A binder for this site on the N-terminal domain of Chloroflexus aurantiacus Lon protease has to satisfy two kinds of surface at once. Strands offer exposed backbone and small nonpolar side chains, while the neighbouring helices and loops mix greasy patches with charged groups. The problem is to cover the carbon without leaving polar atoms unpartnered.

The target sequence was: LPLIPLEGAVVFPYIVVSLTLDELGSASAEAAAREGRQVLLAARRPDAPADAPITDQLFNVGVVARIEQLGTLPNGASGVVVRGLVRAVLGEAVQTTPYLRFRFTRRPDVFERTPELEQLMVEVHAAIDAVLELRPGVTQEIRNFVRSIDDPGHLADNTGYSPDYTFAERQELLETFDVSERLRKVLMFYRKQF

The starting design, a helical minibinder of 65 residues, was: SLLEKFREVFEEFGLMTDILFYFENKSPEEFKERFGDDLYDLVQKIKEEDPEEFKELVEEYLPFR

The predicted pose of the binder on its target:
């Protein structure tokens, strides 16, 4: 698939986000739009040397996303609206010019519905509810949406855009394929924020 | 305002683009399947309360087209 390199951002499955594109990312997005609207998203490592090949700058875990909209932002830059689909591990770079193209392996969520997982789901829901209680104007509609998330991986990934997560924490959550482990990290991050 | 309360909460959870994209670009049935009937009604009420302010909110999070 074509690949859009991200700067300081992490995209998770299920969530729709807007991205600003540079020339390289725009070329990848345009290619993907012609080929079935699927694209790889992967972040650049913050500590990668700027003179390294782009293929050496990327984290090896990203996401397959669907391009929902592609266009021009008010400032004239290219932009895209994407919906995250599934985690991906990057394979070989097939192409680096005129745009990035990689082989990849999908990594769907891995979990077992055990009593331990169910207890963890209760703890995560309780942590989210506690944060919602601290906010003025929280309505029952918001609480109902949060409570309706029964898929453990989906629940964990919906927290990935919290403003209190660092980039490193977001990338760590993305790289955590085991759903129970991912939910434990969500709890740790929420409790650290108290 | 109702819009400001909605924004504060959903921005914190990173859901503004997601909800507004579904509201503007998906059918009501598709929105309700993902977010529920009562959240759809809340967004609809926010839009009806001040359509111009809602339009500005949409343009902030979905600035293309």
């Amino acid at each position: 698939l074509p690949l859009i390199p991200l700067e300081g951002a992490v995209v998770f499955p299920y969530i729709v986000v807007s991205l600003t594109l540079d020339e390289l990312g725009s070329a990848s997005a345009e290619a993907a739009a012609r080929e079935g609207r699927q694209v790889l998203l992967a972040a650049r490592r913050p500590d990668a040397p700027a003179d390294a090949p782009i293929t050496d700058q990327l984290f090896n875990v990203g996401v397959v996303a669907r391009i929902e909209q592609l266009g021009t932002l008010p400032n004239g830059a290219s932009g895209v609206v994407v919906r995250g689909l599934v985690r991906a591990v990057l394979g070989e770079a097939v192409q680096t010019t005129p745009y990035l193209r990689f082989r990849f392996t999908r990594r769907p969520d891995v979990f077992e519905r055990t009593p331990e997982l169910e207890q963890l789901m209760v703890e995560v829901h309780a942590a989210i509810d506690a944060v919602l209680e601290l906010r003025p104007g929280v309505t029952q509609e918001i609480r109902n949406f949060v409570r309706s998330i029964d898929d453990p991986g989906h629940l964990a990934d919906n927290t990935g855009y919290s403003p209190d997560y660092t980039f490193a924490e977001r990338q760590e959550l993305l790289e955590t394929f085991d759903v129970s482990e991912r939910l434990r990290k969500v709890l740790m991050f929420y409790r650290k924020q108290f | 305002s109702l819009l400001e309360k909605f924004r504060e909460v959903f921005e914190e959870f990173g859901l503004m683009t997601d909800i507004l994209f579904y509201f503007e670009n998906k059918s009501p049935e598709e929105f309700k399947e993902r977010f529920g009937d009562d959240l759809y009604d809340l967004v609809q009420k926010i839009k009806e309360e001040d359509p111009e302010e809602f339009k500005e909110l949409v343009e902030e999070y979905l600035p293309f087209r």

All structures and effects on binding described here were predicted by a model, and none was measured. Each trial was made on the best design so far, the baseline.

What glutamine in place of Lys5 produced in the first trial was slightly tighter predicted binding. Both side chains lay against the target's Gly137 from the binder's first helix, while the binder's Arg34 picked up packing on target Tyr14. The local contacts did not explain the gain, but Gln5 entered the baseline.

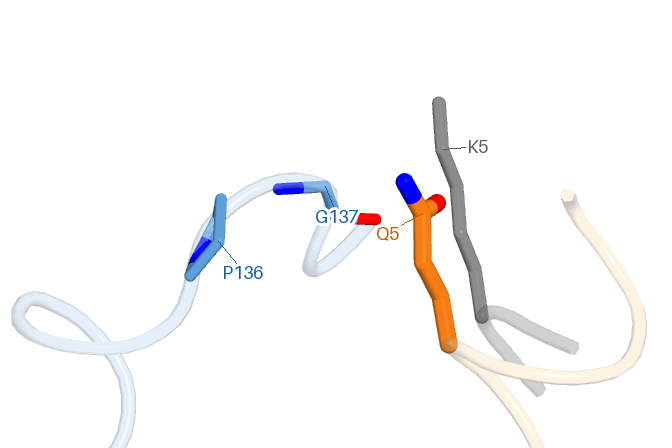
Glutamine (orange) in place of Lys5 (gray), with target Pro136 and Gly137 in blue. The close-ups each come from a single predicted structure, whose polar contacts are dashed; some don't hold up in repeat predictions, and the text doesn't count them.

With tyrosine in place of Phe13 and valine in place of Thr17, the binder's engagement was expected to be preserved. In helix 1, the tyrosine kept target Leu132 and added Pro163. In helix 2, the valine kept target Val16 and Val17 and added Ser18. Contacts with target Ile15 were lost, perhaps offsetting these additions, and neither swap was kept.

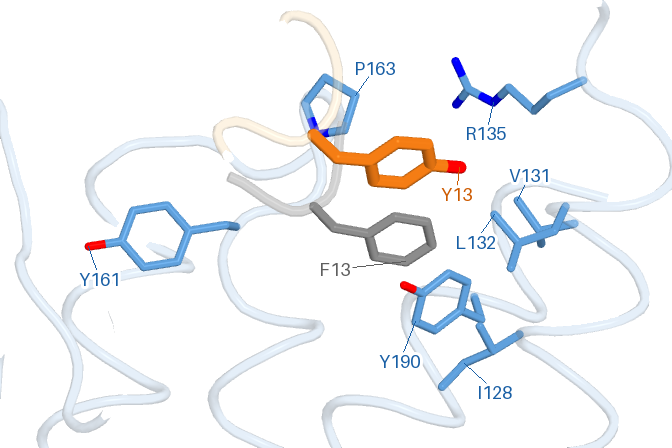
Tyrosine in place of Phe13, with target Leu132, Arg135 and Pro163.

Carrying valine in place of Leu57 and leucine in place of Phe64, the binder was probably impaired in modelled binding. Position 57, in helix 5, had no steady target contact either way. In the terminal loop, Leu64 held the target's Leu73 and Gly79 to Val81, trading Ser18 for Gln69 and Leu70. This trial could not apportion the blame, and the baseline stood.

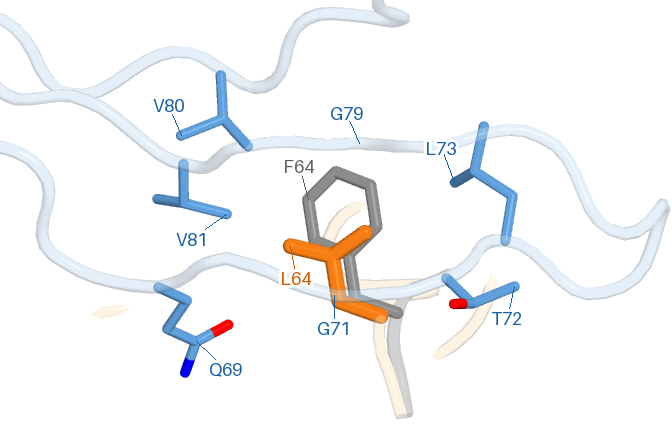
Leucine in place of Phe64, with target Gln69, Leu73 and Val81.

The model's output for methionine in place of Phe13 was essentially unaltered binding. The side chain moved from target Leu132 to Phe145, and the salt bridge to target Arg135 passed from the binder's Glu12 to its Glu8. It looked like an even exchange, and the swap was set aside.

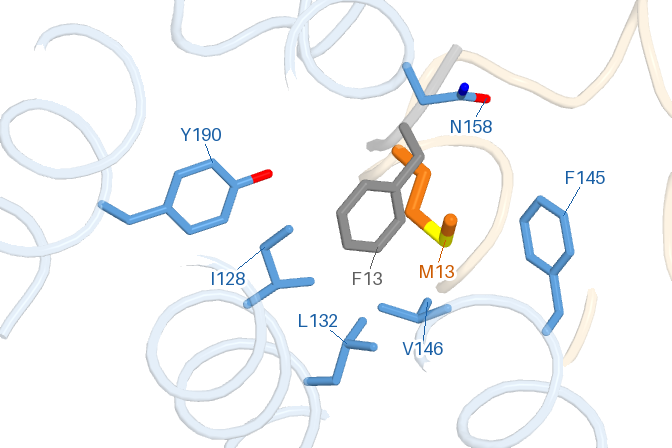
Methionine in place of Phe13, with target Leu132, Phe145 and Val146.

Under leucine in place of Phe64 alone, predicted binding was about the same, and the baseline stayed. Leucine gave up the target's Ser18 and Val81 for Gln69, Leu70 and Gly71, so this strand surface apparently did not require a ring. That cast suspicion on Val57 in the earlier pair, possibly because a branched valine suits a helix less well than leucine.

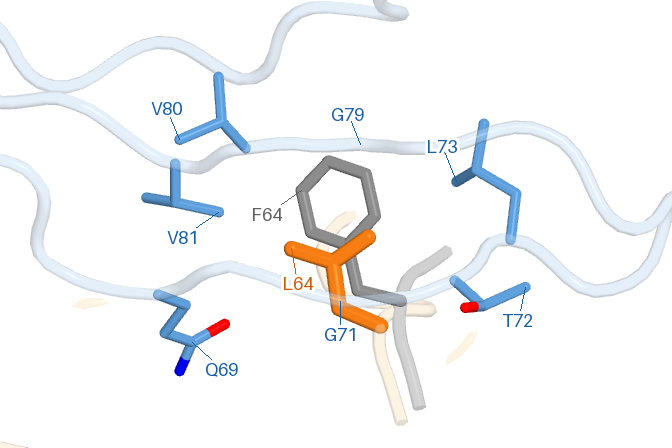
Leucine in place of Phe64, with target Gln69, Gly71 and Val80.

What methionine in place of Phe35 and isoleucine in place of Phe64 produced was no real change in computed binding. Met35, in helix 3, rested on target Phe145 as the ring had. Ile64 kept target Gly79 and Val80, reaching Gln69 and Gly71 while leaving Ser18, Leu73 and Val81. Both sites seemed to tolerate another nonpolar shape, but neither swap was retained.

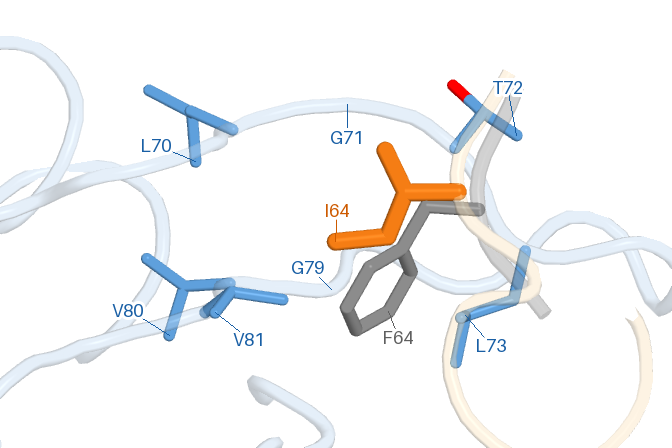
Isoleucine in place of Phe64, with target Gly71, Gly79 and Val80.

When the binder took on tryptophan in place of Glu12, its predicted engagement was probably impaired. The glutamate, in helix 1, had paired with target Arg135 and touched Pro163. The indole instead spread over target Ser162, Asp164, Tyr190 and Phe194, and the binder's Phe13 came off target Leu132. Since binder Glu8 took over the salt bridge, bulk seemed a likelier problem than lost charge. The swap was dropped.

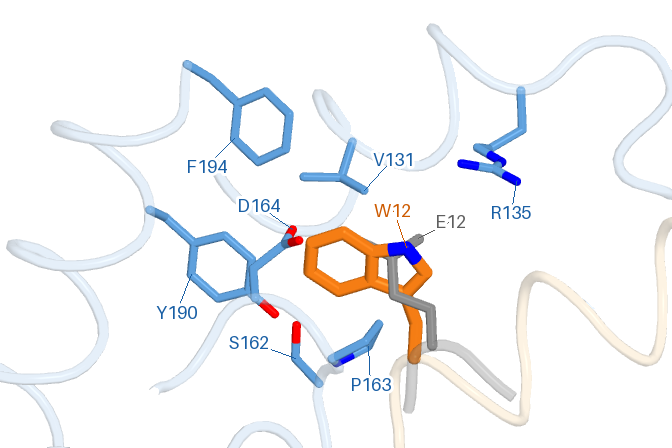
Tryptophan in place of Glu12, with target Arg135, Asp164, Tyr190 and Phe194.

Carrying aspartate in place of Glu12 and lysine in place of Arg34, the binder was about level with the baseline in modelled binding. The shorter acid still reached target Arg135. Lys34, in helix 3, preserved both the packing on target Tyr14 and the hydrogen bond to its backbone. Each swap conserved its charge and main partner, and neither was adopted.

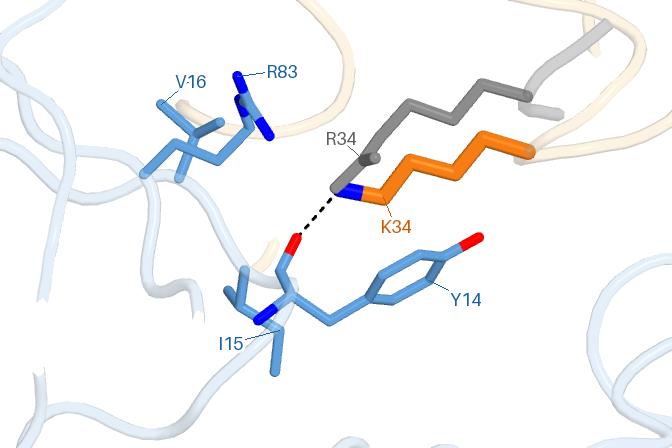
Lysine in place of Arg34, with target Tyr14, Ile15, Val16 and Arg83.

For valine in place of Thr17 together with leucine in place of Phe64, the model predicted improved binding. Replacing threonine's hydroxyl with a methyl extended the packing from target Val16 and Val17 to Ser18. Leu64 meanwhile left target Ser18 and Val81 for Gln69 and Leu70. Neither swap had brought a gain in earlier trials, so they may have been complementary, the valine covering what the ring vacated. Both joined the baseline.

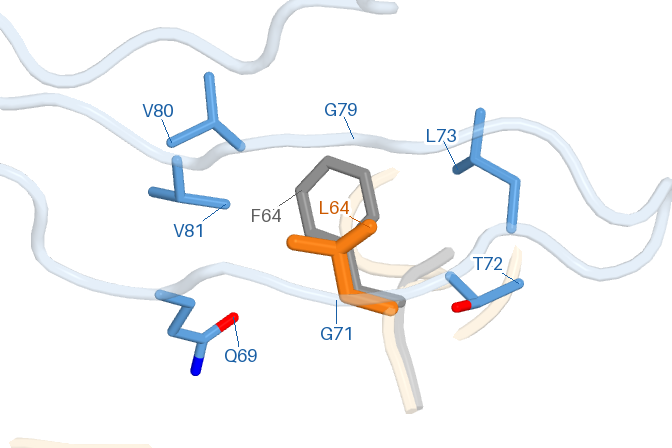
Leucine in place of Phe64, with target Gln69, Leu73, Gly79 and Val80.

Under glycine in place of Glu12, computed binding was largely unaffected. The salt bridge to target Arg135 vanished and Pro163 was only grazed, but an unfavourable approach to target Asp164 disappeared too. Those effects may have cancelled, helped by new packing of the binder's Phe13 on target Arg135 and Val138. Glu12 stayed, although its bridge looked dispensable.

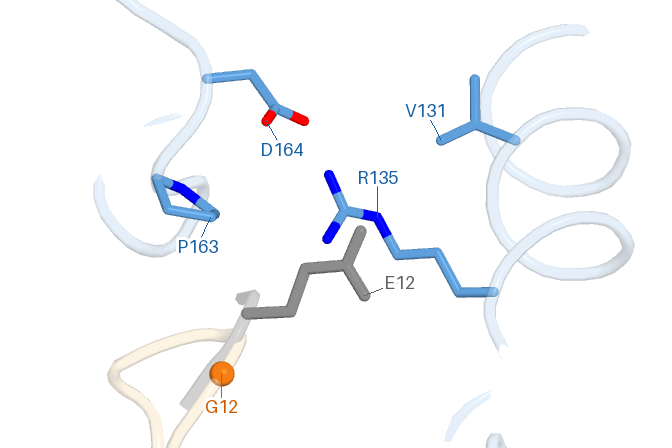
Glycine in place of Glu12, with target Arg135, Pro163 and Asp164.

What isoleucine in place of Arg34 produced was weaker predicted binding. Arginine had donated a hydrogen bond to the backbone of target Tyr14, whereas isoleucine, with no side-chain donor, merely brushed target Phe145. Given that lysine had kept the bond and been tolerated, the position appeared to want a long, positively charged donor. The swap was rejected.

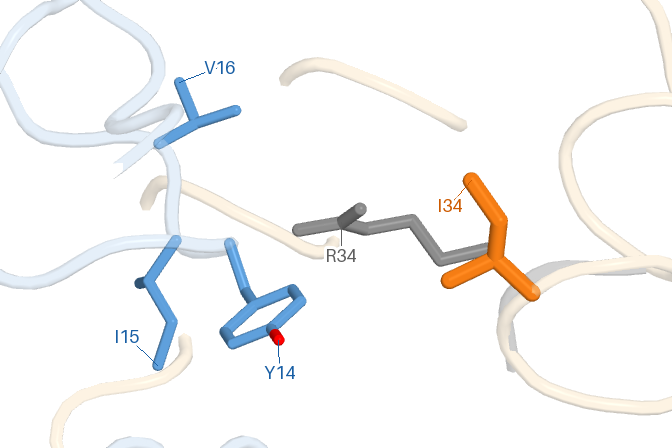
Isoleucine in place of Arg34, with target Tyr14, Ile15 and Val16.

With methionine in place of Phe10 and lysine in place of Arg34, engagement was expected to be slightly enhanced. Met10, in helix 1, sat on target Ile142 as phenylalanine had. Lys34 kept the backbone bond to target Tyr14 and added packing against that residue. Neither swap was tested alone, so the credit belonged to the pair, and both were carried forward.

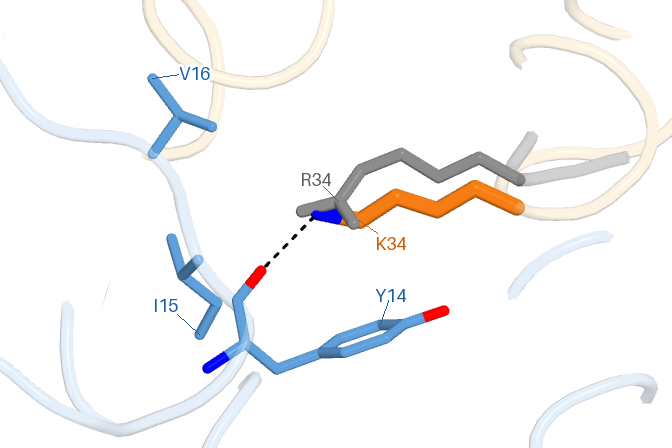
Lysine in place of Arg34, with target Tyr14, Ile15 and Val16.

Carrying lysine in place of Gln5 and phenylalanine in place of Leu39, the binder fell below the baseline in predicted binding. Lys5 lost glutamine's contact with target Gly137. Phe39, in helix 4, added target Ile142 to the Glu141 and Phe145 that leucine already touched, while the binder's Lys26 came near the like charge of target Arg83. Broader packing did not rescue the pair, which was discarded.

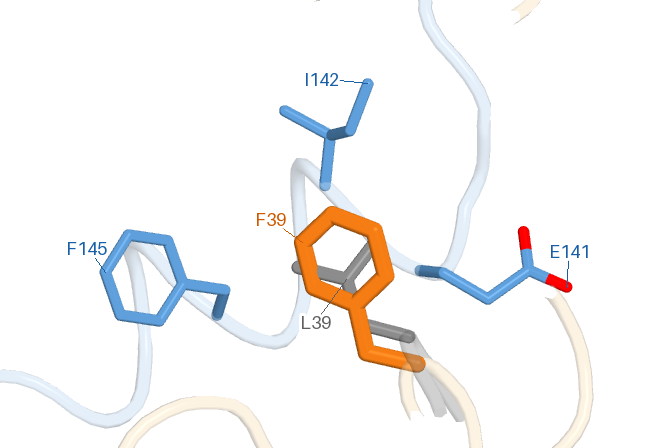
Phenylalanine in place of Leu39, with target Glu141, Ile142 and Phe145.

The model's output for leucine in place of Val9 was much the same binding. Either residue packed from helix 1 onto target Ile142, and the extra carbon found no new partner. Valine remained in the baseline.

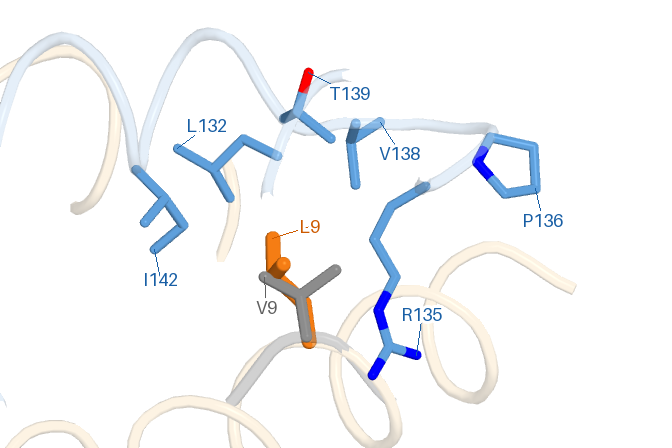
Leucine in place of Val9, with target Leu132, Val138 and Ile142.

Under lysine in place of both Leu2 and Gln5, modelled binding was worse. Leucine had lightly touched target Val138 and glutamine had lain on Gly137, but neither lysine found a steady partner, and both were dropped. Every comparison at position 5 had now favoured the design with glutamine, suggesting that positive charge suited this end of helix 1 poorly, perhaps because the facing target loop carries Arg135.

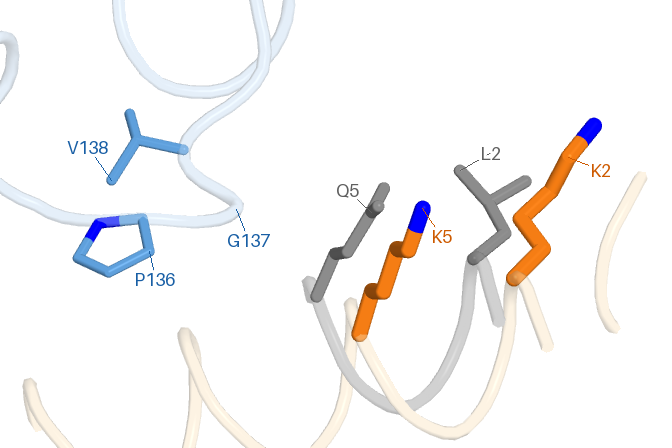
Lysines in place of Leu2 and Gln5, with target Pro136, Gly137 and Val138.

What methionine in place of Leu15 and glutamate in place of Asp38 produced was slightly tighter computed binding. In helix 2, leucine had only skimmed target Ile15, Phe145 and Asn158, whereas methionine settled against Phe145 and Tyr161. In helix 4, Glu38 kept the contact with target Glu141 and the hydrogen bond to Asn144, and now packed on Asn144 as well. Extra reach plausibly helped at either site, and both swaps entered the baseline.

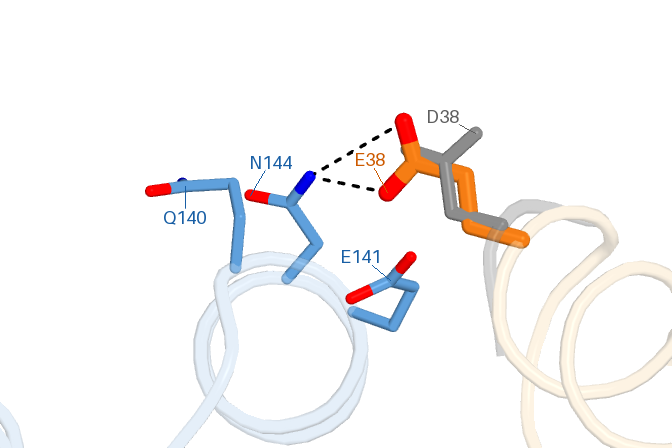
Glutamate in place of Asp38, with target Gln140, Glu141 and Asn144.

When the binder took on aspartate in place of Glu8 and methionine in place of Phe13, its predicted engagement was preserved. Glu8 had lacked a steady partner, and Asp8 scarcely reached target Arg135. Met13 kept target Leu132 but released Arg135 and Pro163. The binder's Glu12 lost its salt bridge while its Lys26 gained one with target Glu68, possibly in compensation. The baseline stood.

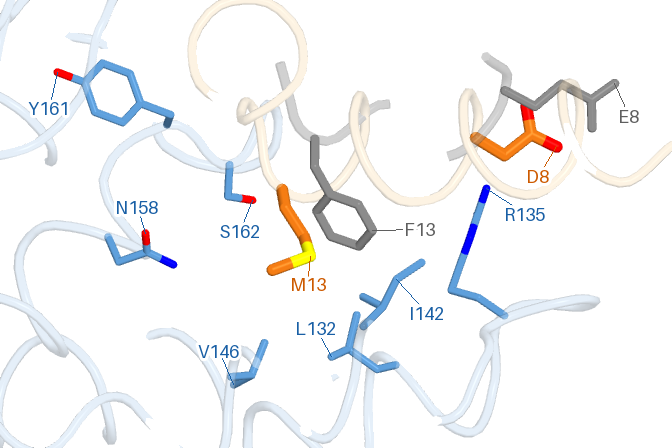
Methionine in place of Phe13 and aspartate in place of Glu8, with target Leu132 and Arg135.

Carrying tyrosine in place of both Phe21 and Lys26, the binder was about unchanged in modelled binding. Tyr21, in helix 2, stayed on target Val16 and Glu68 and exchanged Gln69 for Val81. In the following loop, Tyr26 replaced a like-charge approach to target Arg83 with a hydrogen bond to Glu68. The contacts did not explain why this brought no gain, and neither swap was kept.

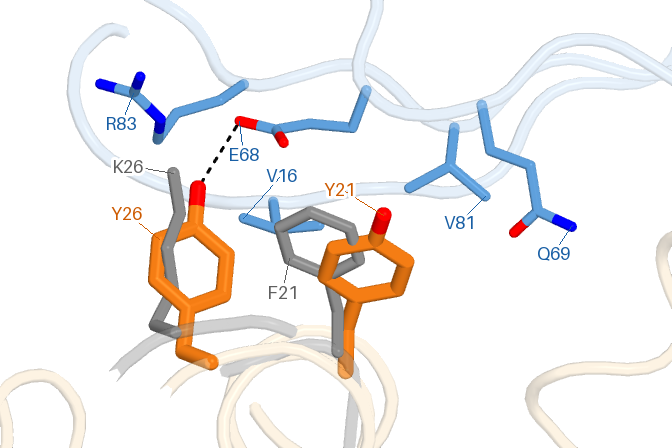
Tyrosines in place of Phe21 and Lys26, with target Val16, Glu68, Val81 and Arg83.

For isoleucine in place of Asp18 and methionine in place of Arg65, the model predicted severely impaired binding. From helix 2, Asp18 had hydrogen-bonded to target Tyr161 and the backbone of Val16; isoleucine retained only packing on Val16. At the binder's terminus, a backbone-to-backbone bond with target Thr72 gave way to a glancing touch on Gln69. The binder's Phe21 and Tyr22 also came off target Val16. Losing aspartate's polar bonds seemed the likelier cause, although the swaps were not separated. Both were rejected.

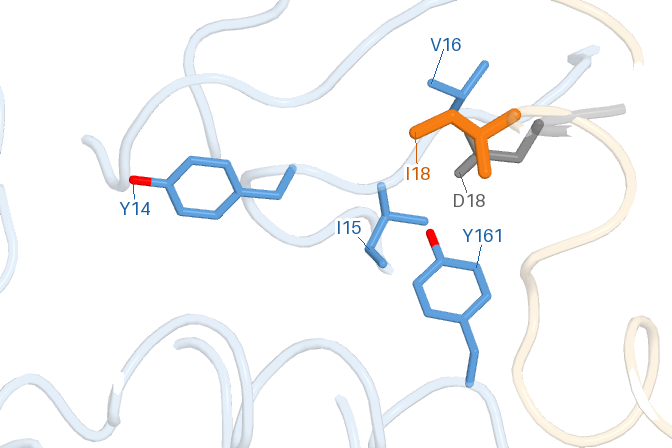
Isoleucine in place of Asp18, with target Tyr14, Ile15, Val16 and Tyr161.

The best design overall carried Gln5, Met10, Met15, Val17, Lys34, Glu38 and Leu64. Its predicted binding was far better than that of the start, with moderate confidence in the modelled interface. Its sequence was: SLLEQFREVMEEFGMMVDILFYFENKSPEEFKEKFGDELYDLVQKIKEEDPEEFKELVEEYLPLR

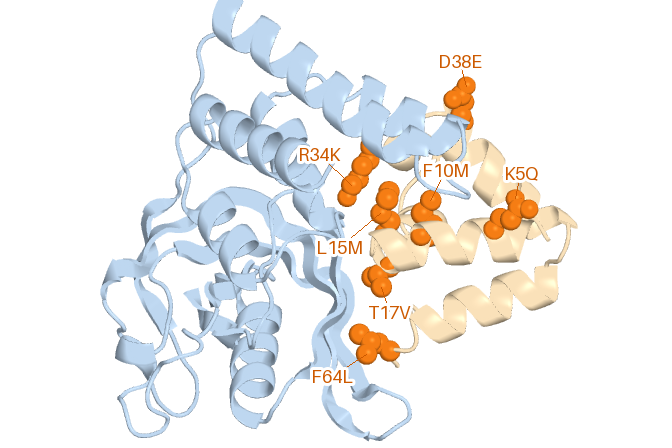
The final complex, with the target pale blue, the binder pale orange and side chains that differ from the start as orange spheres.

Along the target's strands, the predictions favoured hydrogen bonds to exposed backbone, surrounded by nonpolar packing. On the binder, that meant lysine or arginine at 34 for target Tyr14, and probably aspartate at 18 for target Val16 and Tyr161. Valine at 17 paired with leucine at 64 covered the strands, alongside an aromatic ring at 21.

Against the target's helices, the predictions favoured nonpolar side chains at binder positions 9, 10, 13, 15, 35 and 39, covering target Leu132, Ile142 and Phe145. Several tolerated a change of shape, and the longer Met15 and Glu38 helped slightly as a pair. Position 5 did better with glutamine, while the salt bridge from 12 appeared optional. The changes to avoid, on these predictions, were lysine near the start of helix 1, probably a bulky ring at 12 or valine at 57, and above all nonpolar replacements for side chains that hydrogen-bond to the target's backbone.